Biochemist: The target is a bacterial NIF system FeS cluster assembly NifU C-terminal domain-containing protein.

Target sequence: MCALFGDEPAGARSRRLKGDSVKERVQEVLETIRPALQADGGDIELVDVVDGVVKVRLVGACGGCPMSQLTLANGVERVLKQEIPEVVRVEPV

Starting minibinder sequence: MRIIIKNKDGIVAESEVDPDGGLNPLADKNGRPLMFMTYKMAREFIEELIKADNKEKMVREFFKKRGFPEKLIEKAASVFKEGDYEIIIEPN

Computed backbone of the complex, before any changes:
């Protein structure tokens, strides 16, 4: 006897993936930033996006000076917030 | 310093050259960044852009020499298709 149907709507699944769209857009913006940093011997990596907080790692030449890290993180934050309204802040890790 | 690049249809690109801003964008007419530059790179880019007769070719060569991926190079170069340009430099 088959009585095992769920009341779960099959079409609701995709609506729960809004966070993936934000992360994808963040990743795309960061890809436009990375080559300049790589040309100077540095890089930036996306670590995670949680509740609008974008966690990044600044490596190489970019990670050697705290003032340079702060200036760069603030620049990244300004750009991301302008392009992606869901971004609350950027945190270097 | 803010850099505005115009053709006959209006603004086609904007850039910044500012040591305090962190990232110096090359942006399209809608203010959307096409790519970013370090301060030194941005200064050199704007100097070469002003001098170049064929701006599309200069842009392509400039970023290719610096190891940028081809997708970003083509995105930026396409803004500078053949034609007359006015470059306006505004101090901050």
């Amino acid at each position: 006897m088959c009585a095992l149907f769920g009341d779960e709507p099959a079409g609701a699944r995709s609506r729960r993936l809004k966070g993936d769209s934000v992360k994808e857009r963040v990743q795309e913006v960061l890809e436009t930033i990375r080559p300049a940093l790589q040309a100077d011997g540095g890089d930036i990596e996306l670590v995670d996006v949680v509740d609008g907080v974008v966690k990044v790692r600044l490596v190489g030449a970019c990670g050697g000076c705290p003032m340079s890290q702060l200036t760069l993180a603030n620049g990244v934050e300004r750009v991301l917030k302008q392009e992606i309204p869901e971004v609350v802040r950027v945190e270097p890790v | 310093m803010r850099i505005i690049i115009k053709n006959k249809d209006g603004i086609v690109a904007e850039s910044e050259v500012d040591p305090d801003g962190g990232l110096n964008p090359l942006a399209d007419k809608n203010g959307r960044p096409l790519m970013f530059m370090t301060y030194k790179m941005a200064r050199e880019f704007i100097e070469e852009l002003i001098k170049a007769d064929n701006k599309e070719k200069m842009v392509r060569e400039f970023f290719k020499k610096r190891g940028f991926p081809e997708k970003l190079i083509e995105k930026a170069a396409s803004v500078f298709k053949e034609g007359d340009y006015e470059i306006i430099i505004e101090p901050n």

Structural biologist: Every structure and outcome here reflects how a prediction model sees the interface, and none is a laboratory measurement.

Biochemist: What happens with F to W at position 68 of the binder?

Structural biologist: That variant ranks worse than the starting design. F68 sits in a loop and rests against P35 and A36 in a target helix. With tryptophan, the complex cannot be placed reliably, so there are no new contacts to interpret. The larger ring may be awkward to fit there. The starting design remains the running best.

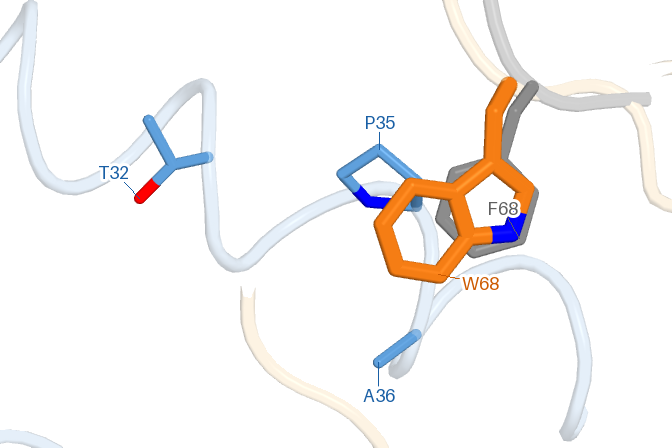
F to W at binder position 68 near target T32, P35 and A36, with the old side chain gray, the new one orange and target residues blue. The close-ups each come from a single predicted structure, whose polar contacts are dashed; the text goes by what most predictions agree on, which may be fewer bonds.

Biochemist: And K to R at position 75, in the binder's third helix?

Structural biologist: Predicted affinity is essentially unchanged. Neither side chain keeps a consistent contact with the target, and both are positive, so the interface probably sees little difference. K75 stays.

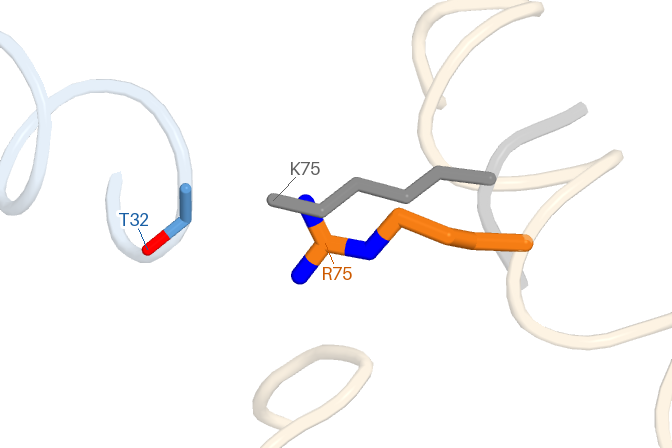
K to R at binder position 75, shown with target T32.

Biochemist: What about R to N at position 32?

Structural biologist: It scores about level with the running best. The binder's R32, in a loop, only grazes target E83, and asparagine has no lasting contact. Despite the opposite charges, that encounter seems to contribute little. The swap is not carried forward.

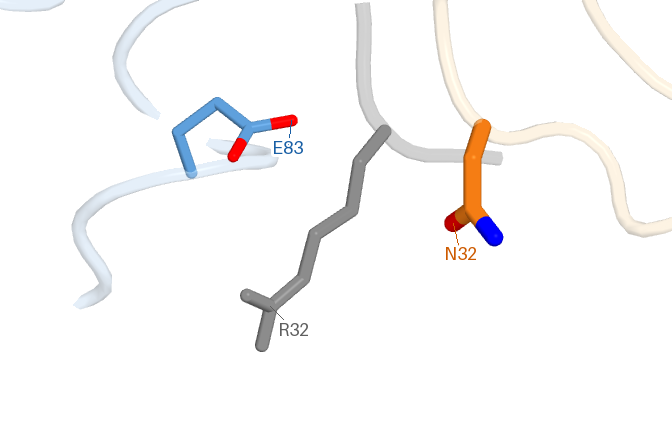
R to N at binder position 32, shown with target E83.

Biochemist: How does T to Y at position 38 fare?

Structural biologist: It is expected to reduce affinity greatly. The binder's T38, another loop residue, lies against target A36 and D40 and hydrogen bonds to D40. The tyrosine variant yields no trustworthy binding arrangement. Tyrosine also has a hydroxyl, but carries it much farther from the backbone, so it probably cannot stand in for threonine. T38 stays.

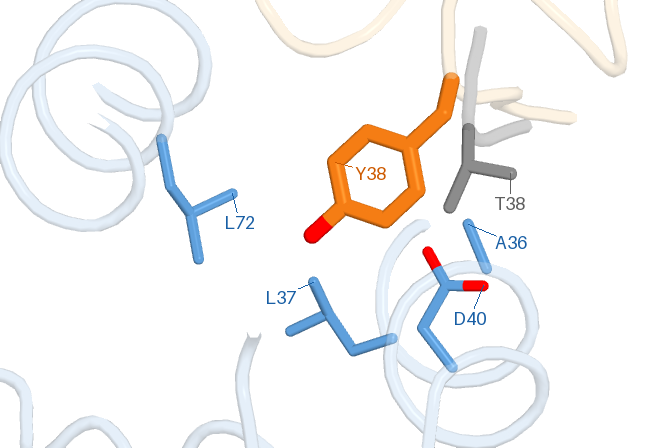
T to Y at binder position 38, shown with target A36, L37, D40 and L72.

Biochemist: What does R to Y at position 32 do?

Structural biologist: This swap is predicted to be harmful, so it is dropped. Arginine's glancing contact with target E83 gives way to a complex whose geometry is uncertain. Since asparagine is tolerated, losing the charge is an unlikely cause. The bulky ring might disturb the binder's loop, but the contacts don't settle it.

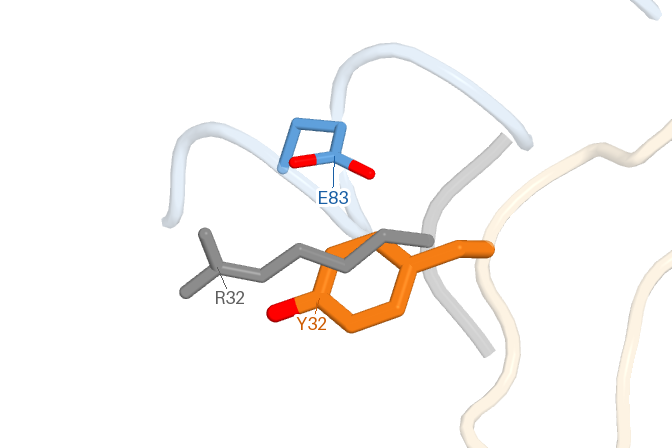
R to Y at binder position 32, shown with target E83.

Biochemist: And P to I at position 25?

Structural biologist: Predicted affinity increases sharply. Proline, in the binder's third strand, has no regular contact with the target, whereas isoleucine brushes R78, V79 and Q82 on a target helix. A branched hydrophobic side chain suits the nonpolar V79, and isoleucine generally fits a strand better than proline does. Both could help, though such light contacts hardly explain so large a gain. This variant becomes the running best.

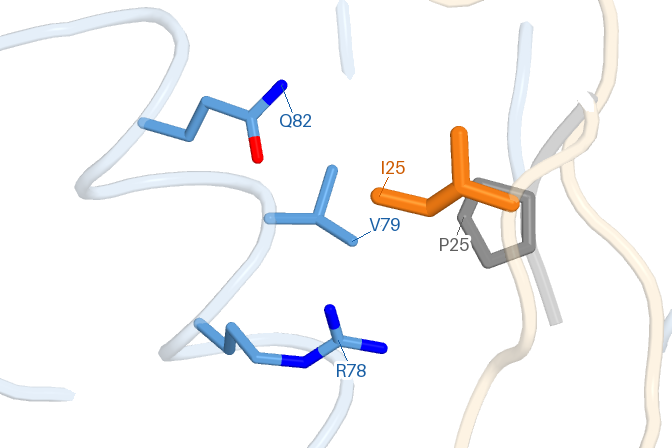
P to I at binder position 25, shown with target R78, V79 and Q82.

Biochemist: With I25 in place, what about G to K at position 21?

Structural biologist: That is expected to enhance affinity. The binder's loop glycine only skims target G75 and R78, while lysine lies against R78. This puts like charges close together, which is normally unfavorable, but both side chains have long hydrocarbon stretches, and their packing may outweigh the repulsion. The running best now carries K21 and I25.

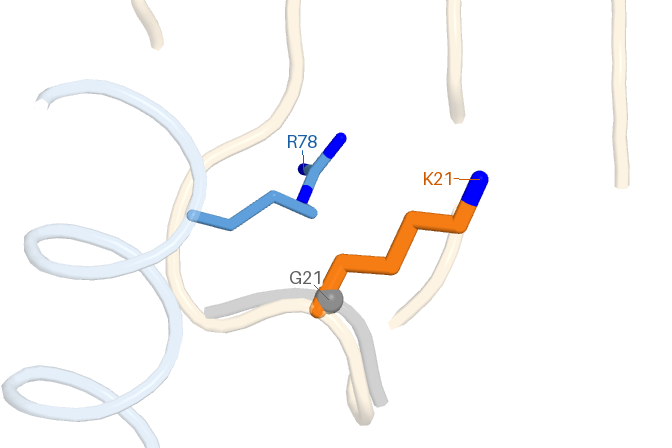
G to K at binder position 21, shown with target R78.

Biochemist: How does F to N at position 68 compare?

Structural biologist: It scores far below the running best. Asparagine still reaches target P35 but loses A36, and the binder's neighboring P69 comes away from P35. A new backbone hydrogen bond between binder K21 and target R78 does not compensate. Together with the tryptophan result, this suggests the patch favors a nonpolar group of about phenylalanine's size. F68 stays.

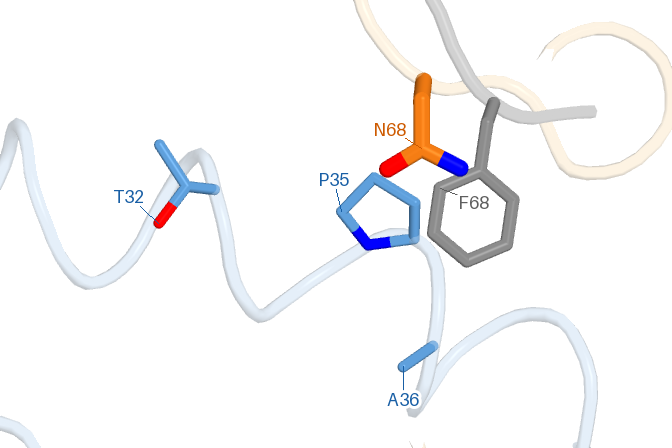
F to N at binder position 68, shown with target T32, P35 and A36.

Biochemist: What happens with T to P at position 38?

Structural biologist: Predicted affinity decreases. Proline keeps the packing against target A36 and D40 but has no hydroxyl, and the hydrogen bond to D40 disappears. Binder L23 also loses target G75, and binder M41 loses target A36. Compact size alone seems insufficient here, although proline's restricted backbone could share the blame with the missing bond. We keep threonine.

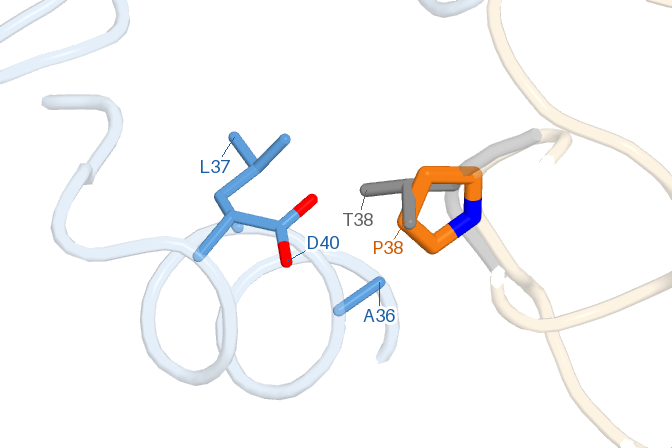
T to P at binder position 38, shown with target A36, L37 and D40.

Biochemist: And F to A at position 36, in the binder's fourth strand?

Structural biologist: The variant ranks much worse and is set aside. Phenylalanine covers target T32, I33 and V79, while alanine reaches only I33. Elsewhere, the backbones of binder K21 and G31 gain hydrogen bonds to target R78 and Q82 respectively, and binder P33 meets Q82. Those additions apparently cannot replace the lost hydrophobic coverage.

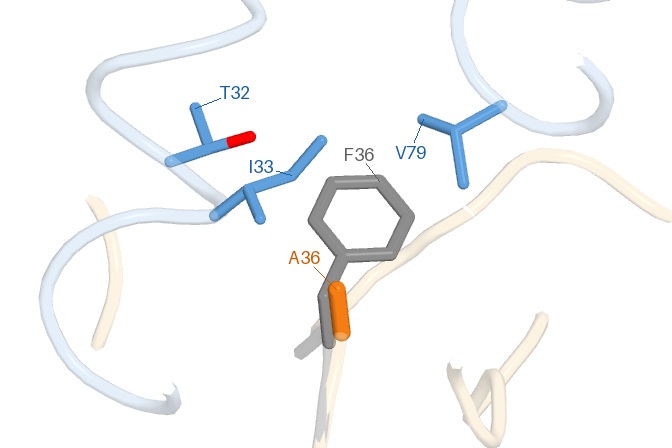
F to A at binder position 36, shown with target T32, I33 and V79.

Biochemist: What about F to I at position 36?

Structural biologist: That is predicted to be harmless, with no clear gain. Isoleucine gives up target T32 but holds both I33 and V79, and binder G31 and P33 again pick up target Q82. Comparing it with alanine suggests that what matters is enough nonpolar bulk to span I33 and V79, with or without an aromatic ring. The running best keeps F36.

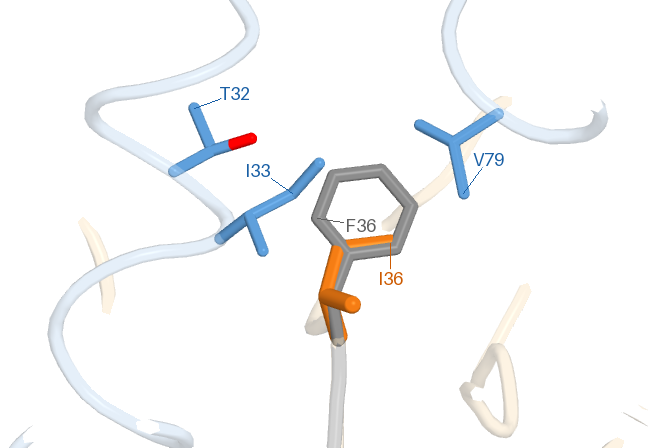
F to I at binder position 36, shown with target T32, I33 and V79.

Biochemist: What does T to Y at position 38 do now that the binder has K21 and I25?

Structural biologist: Again, predicted affinity decreases steeply. This time there are contacts to read: tyrosine touches target D40 without hydrogen bonding to it and loses A36, while binder L23 loses target G75. Both tyrosine and proline lack that bond, and tyrosine's bulk may add a poor fit. T38 stays.

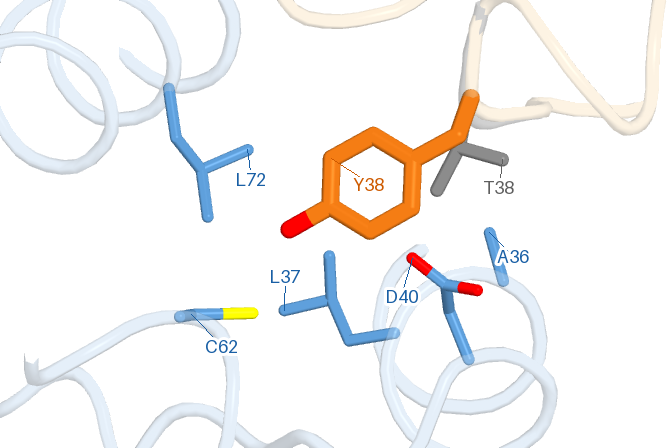
T to Y at binder position 38, shown with target A36, L37, D40, C62 and L72.

Biochemist: How about G to L at position 22?

Structural biologist: It is predicted to be very harmful. This loop glycine lightly touches target T71, L72 and G75. Leucine settles against T71 and L72, and binder I25 gains target R78, but binder L23 loses its contact with target L72. The new side chain may displace its neighbor, or the loop may need glycine's backbone freedom. We keep G22.

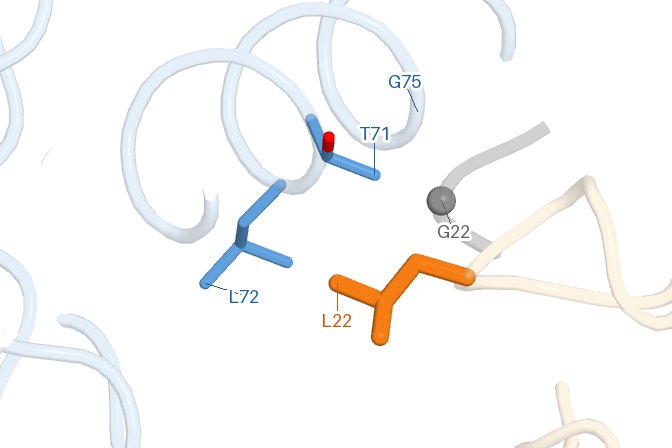
G to L at binder position 22, shown with target T71, L72 and G75.

Biochemist: And I to Y at position 25?

Structural biologist: The variant scores well below the running best, a large drop. In the running best, I25 sits against target V79. Tyrosine loses that contact and merely grazes target R78, while binder P33 parts from target E83. Isoleucine's advantage over both proline and tyrosine plausibly comes from a shape that fits against V79, so it stays.

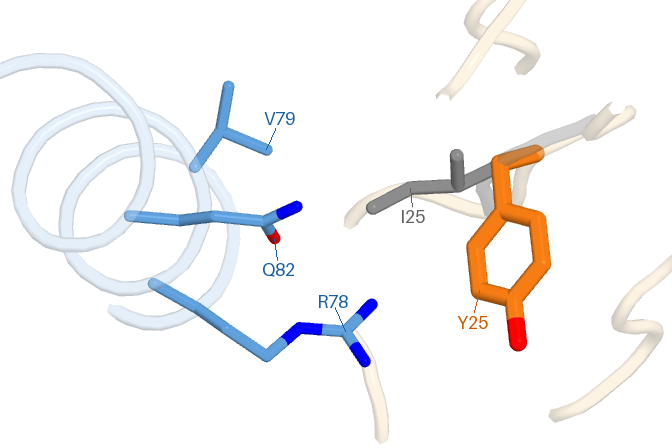
I to Y at binder position 25, shown with target R78, V79 and Q82.

Biochemist: What comes of D to E at position 20?

Structural biologist: It ranks about the same. Either acidic residue in this binder loop makes only a faint contact with target T71, so the extra methylene seems to find nothing useful. D20 stays.

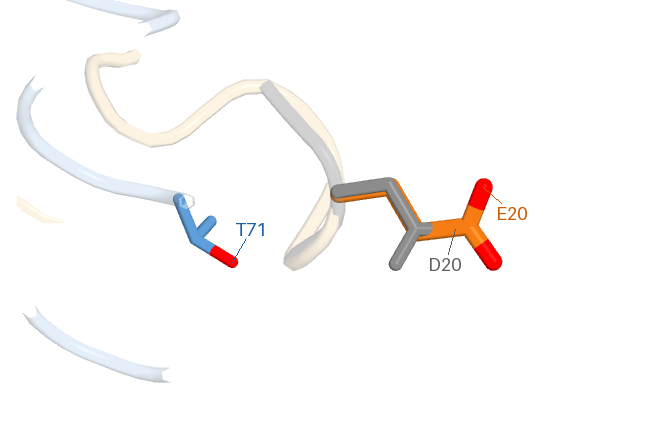
D to E at binder position 20, shown with target T71.

Biochemist: What about L to F at position 23?

Structural biologist: That swap is expected to reduce affinity substantially. From its loop, the binder's L23 nestles among target I33, L72, G75 and V76, and its backbone hydrogen bonds to target R78. Phenylalanine retains all of that and adds target L37, so the contacts alone don't explain the decline. The rigid ring might crowd the site. Leucine stays.

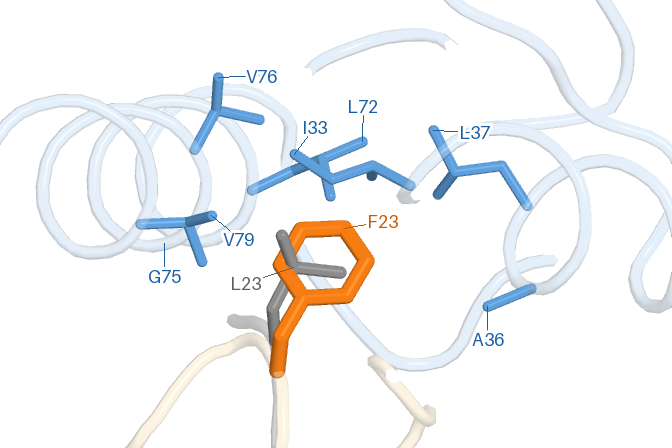
L to F at binder position 23, shown with target I33, A36, L37, L72, G75, V76 and V79.

Biochemist: And L to A at position 23?

Structural biologist: This variant ranks far worse too. The backbone hydrogen bond to target R78 survives, but the packing with target I33, L72, G75 and V76 is gone. Alanine presumably leaves the hydrophobic site unfilled. With both a smaller and a larger side chain faring poorly, leucine looks closely matched to the space, and we keep it.

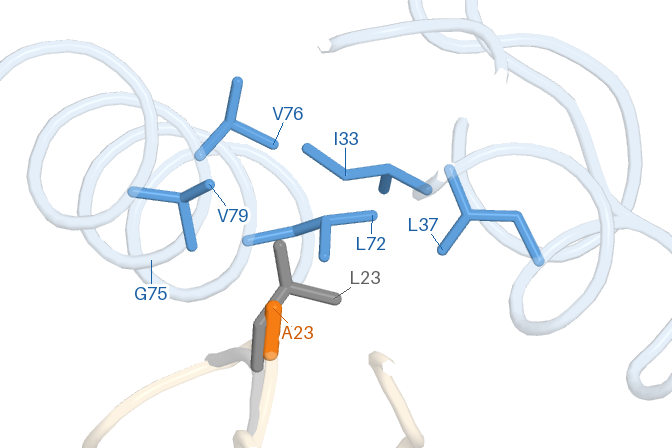
L to A at binder position 23, shown with target I33, L37, L72, G75, V76 and V79.

Biochemist: How does K to R at position 21 turn out?

Structural biologist: Predicted affinity holds about steady. Arginine lies against target R78 as lysine does, with the same closeness of positive charges. That fits the idea that a long side chain supplies packing that glycine cannot. The running best keeps K21.

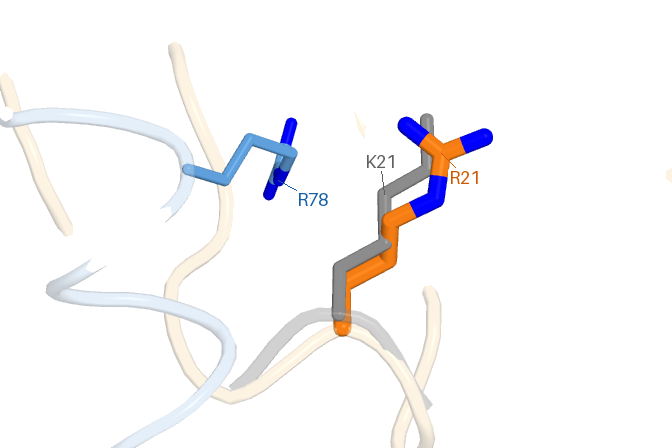
K to R at binder position 21, shown with target R78.

Biochemist: What happens with E to R at position 16?

Structural biologist: Predicted affinity decreases by a wide margin. E16, in the binder's second strand, forms a salt bridge with target R78, whereas arginine finds no stable partner on the target. Binder K21 gains a backbone hydrogen bond to R78 and its charge is no longer near that residue's, yet this does not rescue the variant. The lost salt bridge is the likeliest cause, and E16 stays.

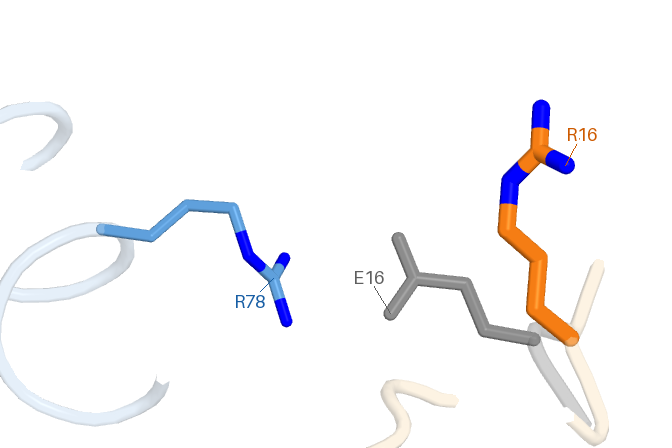
E to R at binder position 16, shown with target R78.

Biochemist: Which design comes out best overall?

Structural biologist: The one with P to I at position 25 and G to K at position 21. It ranks far better than the starting design, and its interface is predicted with confidence.

Final sequence: MRIIIKNKDGIVAESEVDPDKGLNILADKNGRPLMFMTYKMAREFIEELIKADNKEKMVREFFKKRGFPEKLIEKAASVFKEGDYEIIIEPN

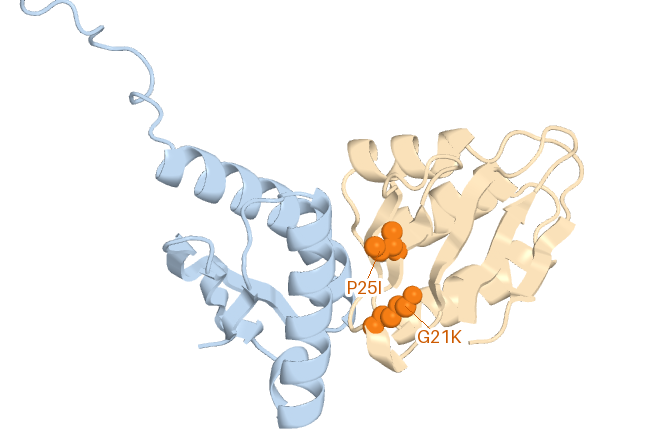
The whole final complex, with the target pale blue, the binder pale orange and the side chains that differ from the start as orange spheres.

Biochemist: So what does this target want from a binder?

Structural biologist: The predictions favor well-fitted hydrophobic side chains against its helices. That means leucine at binder position 23 among target I33, L72, G75 and V76, isoleucine at 25 against target V79, phenylalanine or isoleucine at 36 across target I33 and V79, and phenylalanine at 68 over target P35 and A36. Binder P33, M41, P69 and L72 also touch the target, but their preferences are untested.

Among polar residues, the predictions favor threonine at binder position 38 to hydrogen bond with target D40, and glutamate at 16 to pair with target R78. Lysine or arginine at 21 can lie alongside R78 despite the shared charge.

On the binder, they argue against shrinking positions 23 or 36 to alanine, putting larger rings at 23, 25, 32, 38 or 68, using proline at 25 or 38, placing asparagine at 68, replacing G22 with leucine, or reversing the charge at 16. Extra contacts alone do not guarantee higher predicted affinity, and the favored side chains appear to be those that fit without disturbing their neighbors.